Edits to a minibinder against an EVE domain-containing protein

The target is an EVE domain-containing protein from Aquificales: MKYFLLKTEPSSYSYDMLEKEGKTVWDGVKNPLAQKFIKSAKPEDMAYIYHTGDEKAIVGLAKIVSSAYQDPSGLFVFDIVPVRRLKRKISLSEIKSIDAFKDFYLVKMPRLSVMEVPEHLVKVIENLEQSL

The starting binder is: SYTEEDERRFERLINRLIRRYERKFGVRLSEEVKERIRRKLRRDYKVLLPQFGGEDLEMIEMMMFVLLIFEVKEFNQ

Backbone model:
């Protein structure tokens, strides 16, 4: 089971909108590296939802419920459903302050919108979520 | 659109990335693998370049190196 991180601008598509819809197609991703990550995803893989813009934080968890498939434009997409909000948001500033994330693509490649989250970093995110 | 200068930049970039890969992993890639990498990564470069407006070449380079690693792994499978 893999974890991914998916970036979205909340004014365009937010975790709230995902919750209201119950399911969406994660589409419109043109970056070739992000396409590699989308094609590597399998049903039951998990995904953190990251809000860009002024918020700049991981806000919730989703589940990938399909293998990647092509939309009419030829881009690979997959289906996700909401799982839960995080107990607290985890900001980009906080992530940048933690040495374990120094080579994580969220930090190294700010314009990459789909990436795998290494298993050891998933554990760090879970610990941060529990830290109030 | 994609220009002759863009192609010259790509050729310099891909040669540098292949050399970096071989040095980092202590291997020599075959000419067959290098040609496949050039072909596929040229397509990727053409997609990336307009997305960044050609001004964030360092970001493009980082993404291209990770794409190169994917291509080598896929070849070895």
């Amino acid at each position: 089971m893999k974890y991914f991180l998916l970036k979205t601008e909340p004014s365009s598509y937010s975790y709230d909108m995902l919750e209201k819809e119950g399911k969406t197609v994660w589409d419109g991703v043109k970056n070739p590296l992000a396409q590699k990550f989308i094609k590597s995803a399998k049903p039951e893989d998990m995904a953190y939802i990251y809000h860009t813009g002024d918020e700049k934080a991981i806000v919730g968890l989703a589940k990938i419920v399909s293998s990647a498939y092509q939309d009419p434009s030829g881009l690979f997409v997959f289906d996700i459903v909401p799982v839960r909000r995080l107990k607290r948001k985890i900001s980009l500033s906080e992530i940048k302050s933690i040495d374990a994330f120094k080579d994580f693509y969220l930090v190294k490649m700010p314009r990459l919108s789909v990436m795998e989250v290494p298993e050891h970093l998933v554990k760090v995110i879970e610990n941060l979520e529990q830290s109030l | 659109s994609y220009t002759e200068e863009d192609e010259r930049r790509f050729e310099r970039l891909i040669n540098r990335l292949i050399r970096r890969y071989e040095r980092k992993f202590g291997v020599r890639l075959s000419e067959e693998v290098k040609e496949r990498i050039r072909r596929k990564l040229r397509r990727d470069y053409k997609v990336l370049l307009p997305q960044f407006g050609g001004e964030d070449l360092e970001m493009i380079e980082m993404m291209m190196f990770v794409l190169l690693i994917f291509e080598v792994k896929e070849f070895n499978q």

All structures and effects on binding here are computed rather than measured, so take them as plausible guesses.

1. Binder M59, in helix 3, rests against target M109 and P110. How does M59W affect binding relative to the starting design, our first reference? Prediction: unfavourably; binding suffers. W59 keeps the contact with target P110 but loses M109, which binder M62 now touches. The bulky ring probably fits this target loop less well than a flexible chain does.

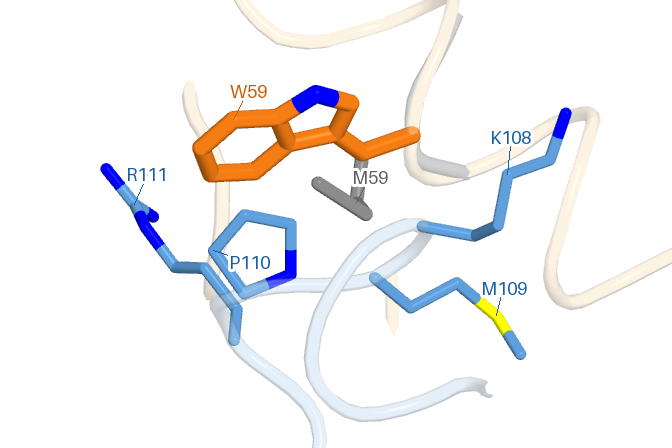
M59W beside target K108, M109, P110 and R111, with the old side chain gray, the new one orange and target residues blue. These views use one predicted model apiece and draw its polar contacts as dashes; the text counts only contacts that most of the models share.

2. Binder M62, in helix 3, lies against target K108. Does M62D give the target a stronger partner than the reference? Prediction: no, an equivalent one. D62 only grazes target M109 and forms no salt bridge with K108, despite their opposite charges. The methionine's contact seems to contribute little, and the reference stays as it is.

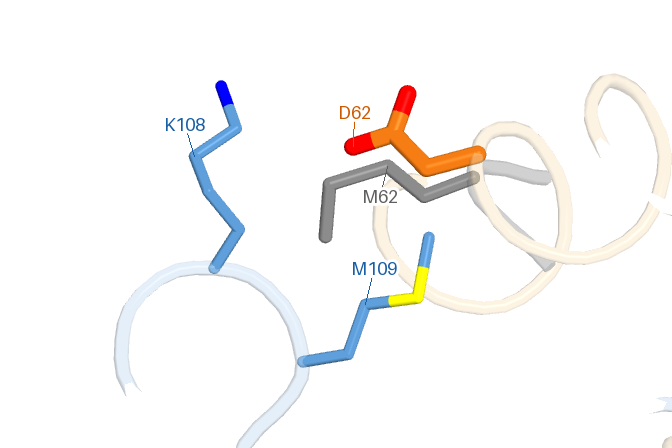
M62D with target K108 and M109.

3. Binder Q51, in helix 2, makes a backbone hydrogen bond to target R111. Is it true that Q51E would impair recognition of the target? Prediction: not true; recognition improves. E51 makes the same bond, so the contacts do not explain the gain, though a negative charge near the arginine may help. This mutant becomes the reference.

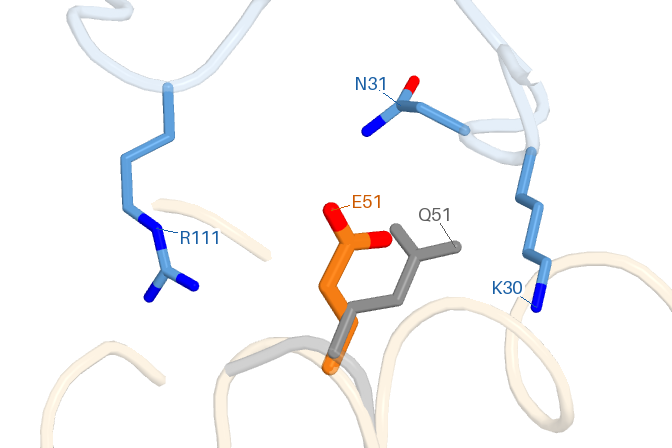
Q51E with target K30, N31 and R111.

4. In the new reference, binder M59 touches target P110 and R111. Would you expect M59E to help the binder engage the target? Prediction: yes, it should help. E59 lies along target M109 and R111 and hydrogen-bonds to the R111 backbone, while binder M63 also reaches that arginine. Glutamate seems to combine enough length for packing with a tip that accepts a hydrogen bond. The edit is carried forward.

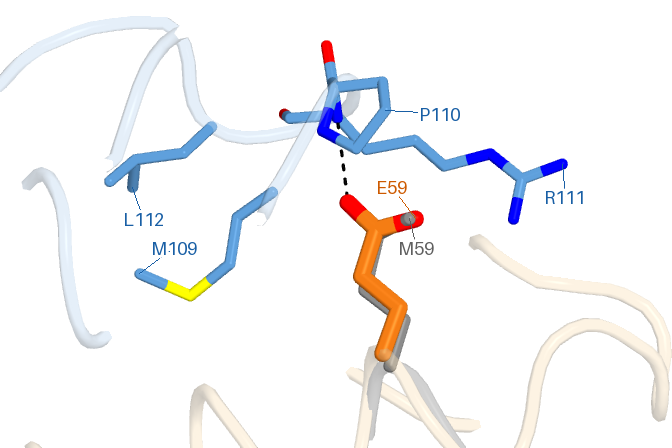
M59E with target M109, P110, R111 and L112.

5. Binder L67, in helix 3, sits against target P32, L33 and K36. What does L67Y do to binding? Prediction: the effect is unfavourable. Y67 touches the same residues, but its surroundings shift: binder Y45 meets target P32 in place of binder V47, and binder E71 and E74 press against target K36. The larger ring may disturb a fit that suits leucine.

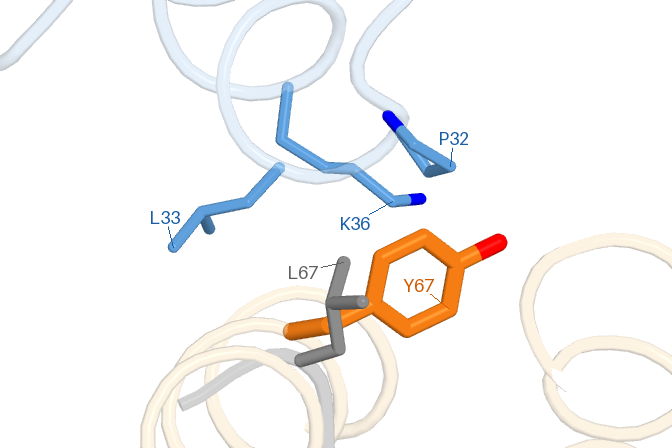
L67Y with target P32, L33 and K36.

6. Binder V66, in helix 3, contacts target L33 and Y105. Does V66W make a stronger partner than the reference? Prediction: no, a comparable one. W66 keeps those contacts and extends to target M109. There appears to be room for a large side chain here, but no clear reward for filling it.

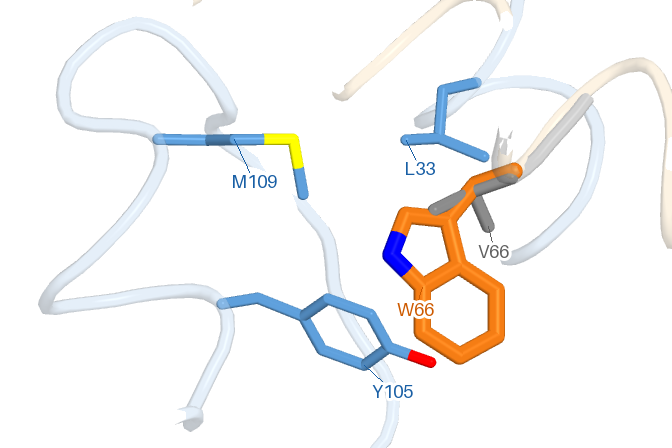
V66W with target L33, Y105 and M109.

7. V66A shortens that same binder valine beside target L33 and Y105. Would it impair recognition? Prediction: no, recognition stays steady. A66 still touches target L33 but no longer reaches Y105. Since alanine and tryptophan both fare about as well as valine, size probably matters little at this position. The reference keeps V66.

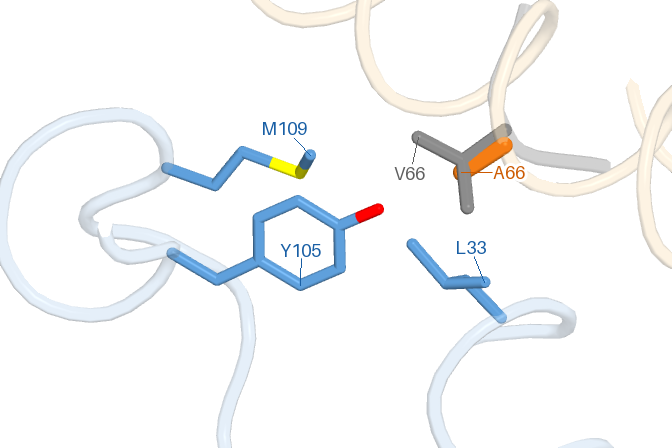
V66A with target L33, Y105 and M109.

8. Binder E59 touches target M109 and bonds to the R111 backbone, while binder L67 meets target P32, L33 and K36. Would you expect E59R+L67P to help engagement? Prediction: no, it should hinder it severely. The mutant cannot be placed on the target with any certainty, so its contacts are unknown. Proline may break helix 3, and arginine may repel target R111, but the two effects cannot be separated.

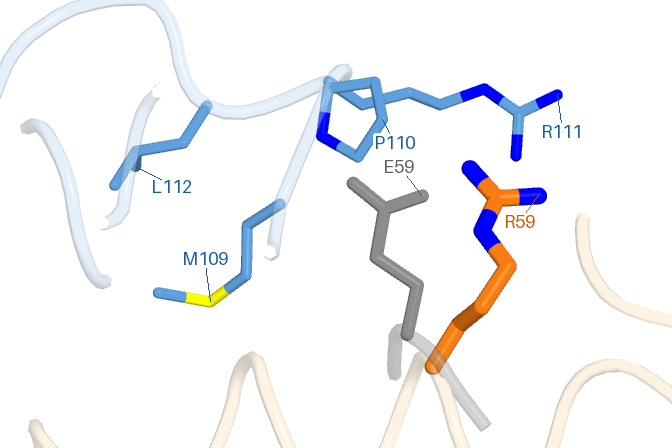
E59R, with the mutant laid onto the reference's pose, near target M109, P110, R111 and L112.

9. Binder F52, in helix 2, leans on target R111. How would you characterise the effect of F52L on binding? Prediction: very unfavourable; binding suffers greatly. L52 has no lasting contact with the target. Binder D56 now touches target R111, and binder V47 leaves target P32. An aromatic face can attract arginine's flat, charged group, an interaction that leucine cannot offer and that may account for the loss.

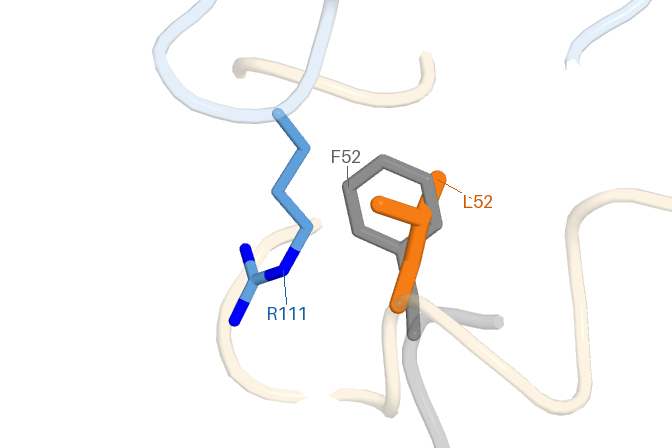
F52L with target R111.

10. Binder V47 and L48, in helix 2, both rest on target P32. Does V47S+L48E give the target a stronger partner? Prediction: no, a far weaker one. Neither new residue stays in touch with the target. Binder L67 loses target P32 and L33, and binder F52 loses target R111, although binder Y45 picks up target P32. Making this nonpolar patch polar probably unsettles the wider interface, but neither edit is tested alone.

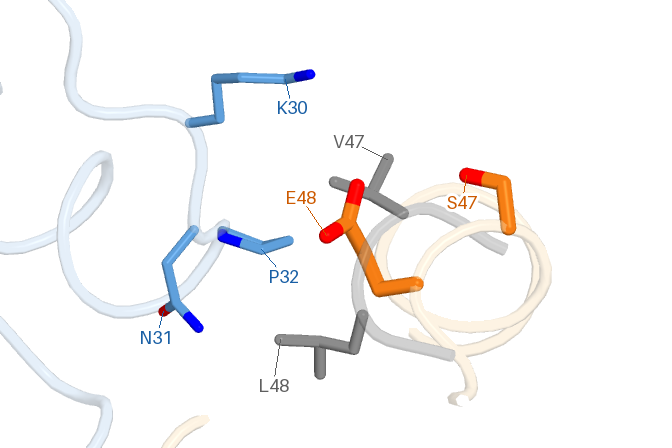
V47S+L48E with target K30, N31 and P32.

11. Binder E59 bonds to the backbone of target R111, and binder E71, further along helix 3, forms a salt bridge with target K36. Is it true that E59F+E71Y would impair recognition? Prediction: true, and by a large margin. F59 touches only target P110, and Y71 lies against target K36 without a salt bridge. Binder M62 loses target K108 and M109, and binder M63 loses target R111. Removing acids from two positively charged sites is a likely cause, with each edit's share unknown.

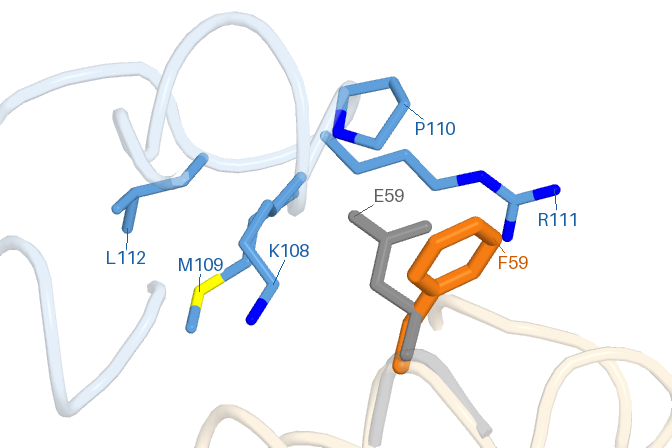
E59F with target K108, M109, P110, R111 and L112.

12. Binder R20, in helix 1, and P50, in helix 2, make no consistent contact with the target. Would you expect R20E+P50V to help engagement? Prediction: yes, it should help. The new residues also stay off the target, but binder E51 now touches target N31 and hydrogen-bonds to it. Replacing proline may steady helix 2, or a more negative binder may suit this lysine- and arginine-rich site. Either edit could be responsible, and both enter the reference.

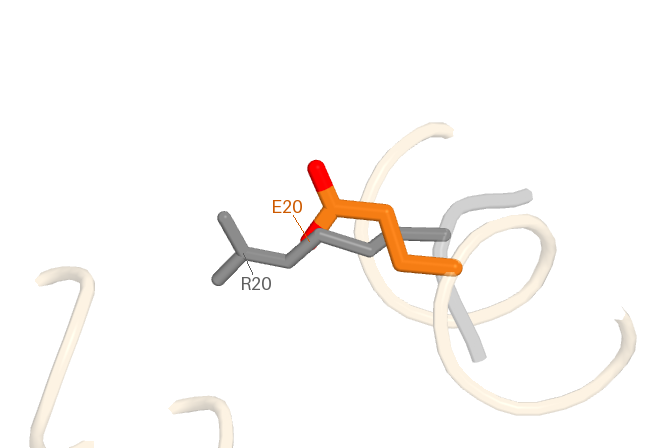
R20E, with no target residue close enough to be drawn.

13. Binder E59 lies along target M109 and R111, bonding to the latter's backbone. What effect does E59D have on binding? Prediction: an unfavourable one; binding suffers. D59 merely brushes target K108, the hydrogen bond is gone, and binder M63 loses target R111. Aspartate has the same charge but is one carbon shorter, which suggests that reach matters here.

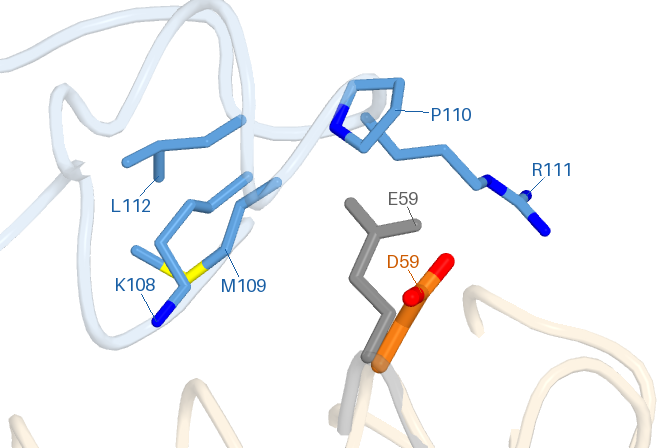
E59D with target K108, M109, P110, R111 and L112.

14. Binder E11, in helix 1, has no regular target contact, while binder L48 sits on target P32. Does E11L+L48E make a stronger partner than the reference? Prediction: no, a much weaker one. Neither new residue holds a contact. Binder V47 leaves target P32 and binder E51 leaves target N31, while binder Y45 and D56 meet target P32 and R111 respectively. Both mutants carrying L48E fare very poorly, so a charge at 48 is the likely culprit, though it is never isolated.

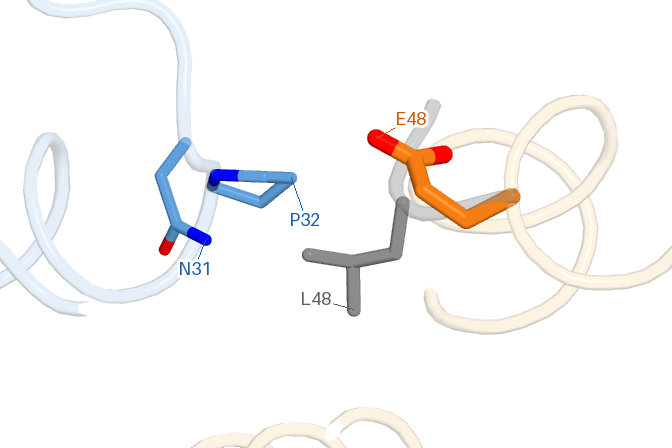
L48E with target N31 and P32.

15. Binder V47 also touches target P32. Is it true that V47E would impair recognition? Prediction: not true; recognition holds about steady. E47 just skims target K30 and P32, and binder L67 loses its contact with that proline. Position 47 probably lies at the rim of the interface, where a charge can remain in water. The edit is not kept.

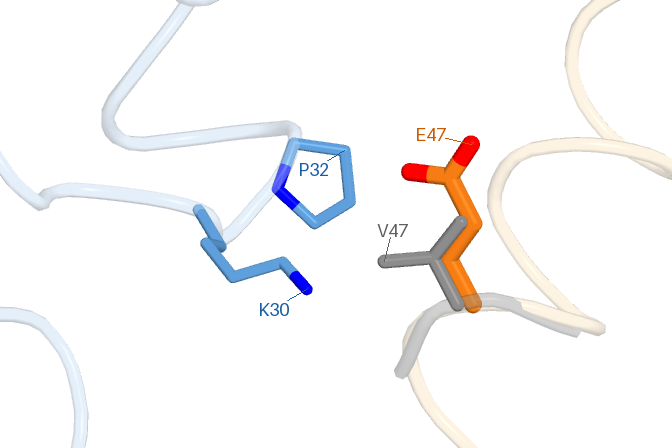
V47E with target K30 and P32.

16. Binder D44, in helix 2, touches target P32, and binder F70, in helix 3, nestles against target L33, K36 and F37. Should D44W+F70L help the binder engage? Prediction: no, it should hinder engagement. W44 reaches target P32 and K36, but L70 retains only target K36. Lost hydrophobic contact with target L33 and F37 is a plausible cause, although the tryptophan may also contribute.

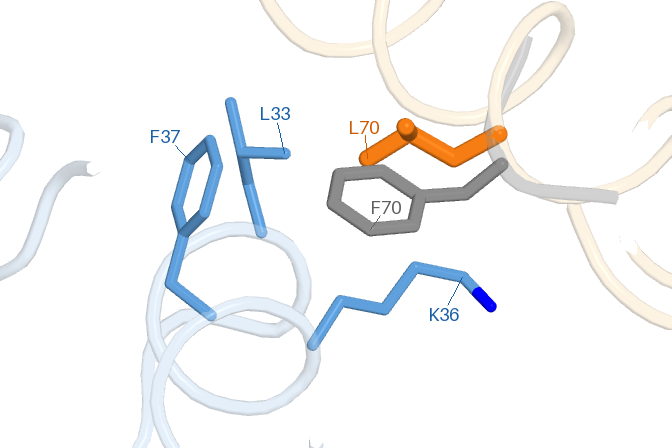
F70L with target L33, K36 and F37.

17. Binder M63, in helix 3, fits among target L33, M109, R111 and L112, while binder F70 covers target L33, K36 and F37. How does M63D+F70D affect binding? Prediction: very unfavourably; binding falls sharply. D63 trades its packing for a hydrogen bond to target N31, and D70 touches only target K36. Binder E51 loses its bond to target N31 and binder E71 its salt bridge, while binder E59 gains target P110. Short, charged side chains are probably poor cover for this hydrophobic surface, though the cost of each is unknown.

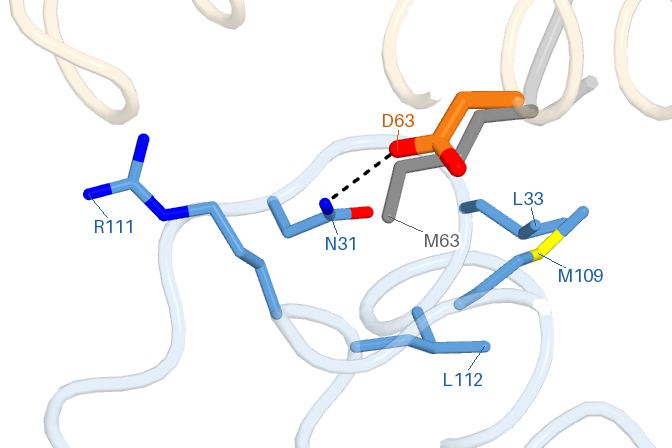
M63D with target N31, L33, M109, R111 and L112.

18. Binder L48 rests against target P32. Does L48I give the target a stronger partner? Prediction: no, an equivalent one. I48 keeps that contact, and binder E59 adds one with target P110. A nonpolar side chain of the same size seems to serve equally well despite its different branching. The reference is unchanged.

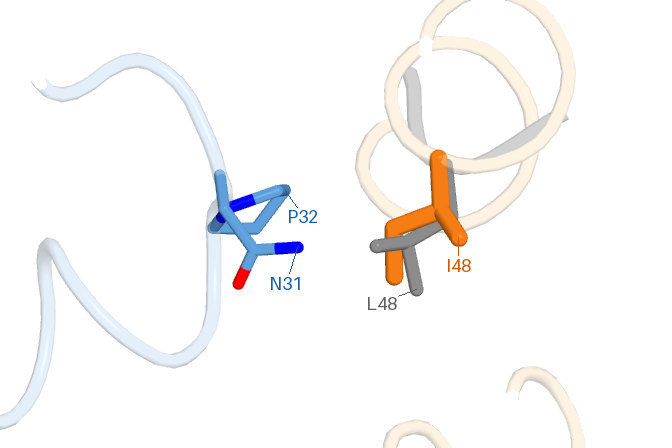
L48I with target N31 and P32.

19. Binder F70 contacts target L33, K36 and F37. Would F70W impair recognition? Prediction: no, recognition stays about the same. W70 preserves these contacts and also reaches target S40. Either aromatic ring appears to cover the patch adequately, and the reference keeps F70.

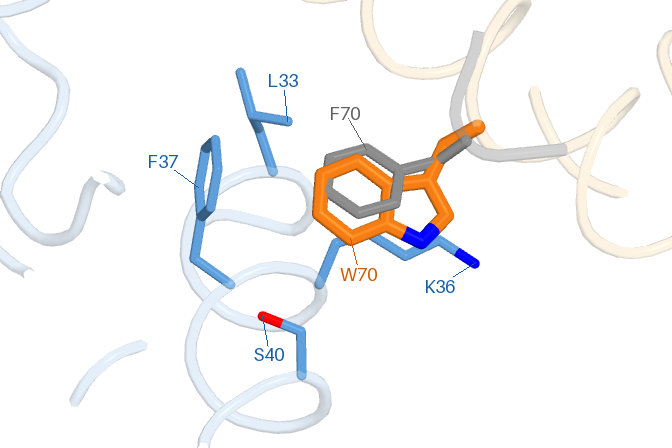
F70W with target L33, K36, F37 and S40.

The best design overall is mutant 12, which carries R20E+P50V+Q51E+M59E. It is predicted to bind far better than the start, and its interface is modelled with confidence.

Its sequence is: SYTEEDERRFERLINRLIREYERKFGVRLSEEVKERIRRKLRRDYKVLLVEFGGEDLEEIEMMMFVLLIFEVKEFNQ

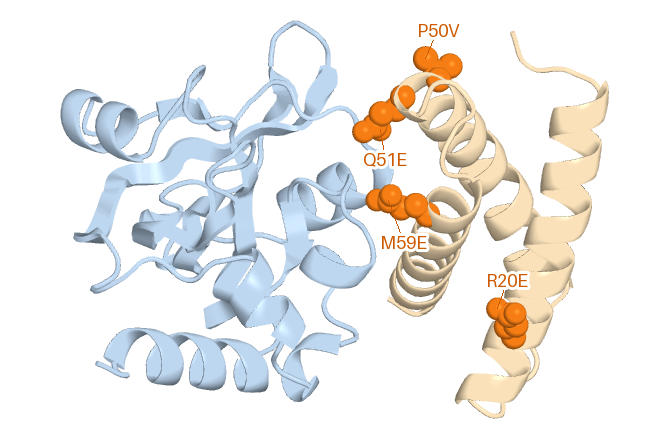
The final complex, with the target pale blue, the binder pale orange and the side chains that differ from the start as orange spheres.

The predictions favour a binder that covers the target's nonpolar surface around P32, L33, F37 and M109 with hydrophobic side chains from helices 2 and 3. On the binder, that means leucine or isoleucine at 48, methionine at 63, leucine rather than tyrosine at 67, and phenylalanine or tryptophan at 70. The case for M63 rests on its contacts and a paired edit.

Around this centre they favour acidic residues, together with an aromatic ring at binder position 52 against target R111. Glutamate is preferred at binder 59, where it reaches the target R111 backbone, and at binder 51, where it ends up bonded to target N31. In the final model, binder E55 and D56 also form salt bridges with target R111, as do binder E71 and E74 with target K36. R20E+P50V is favoured as a pair, apparently through an indirect effect. Binder positions 47, 62 and 66 tolerate the single edits tried, without predicted gain.

The predictions argue against leucine at binder 52 and against aspartate or tryptophan at 59. On the less direct evidence of paired edits, they also discourage acids at 48, 63 and 70, proline at 67, and giving up the glutamates at 59 and 71 together.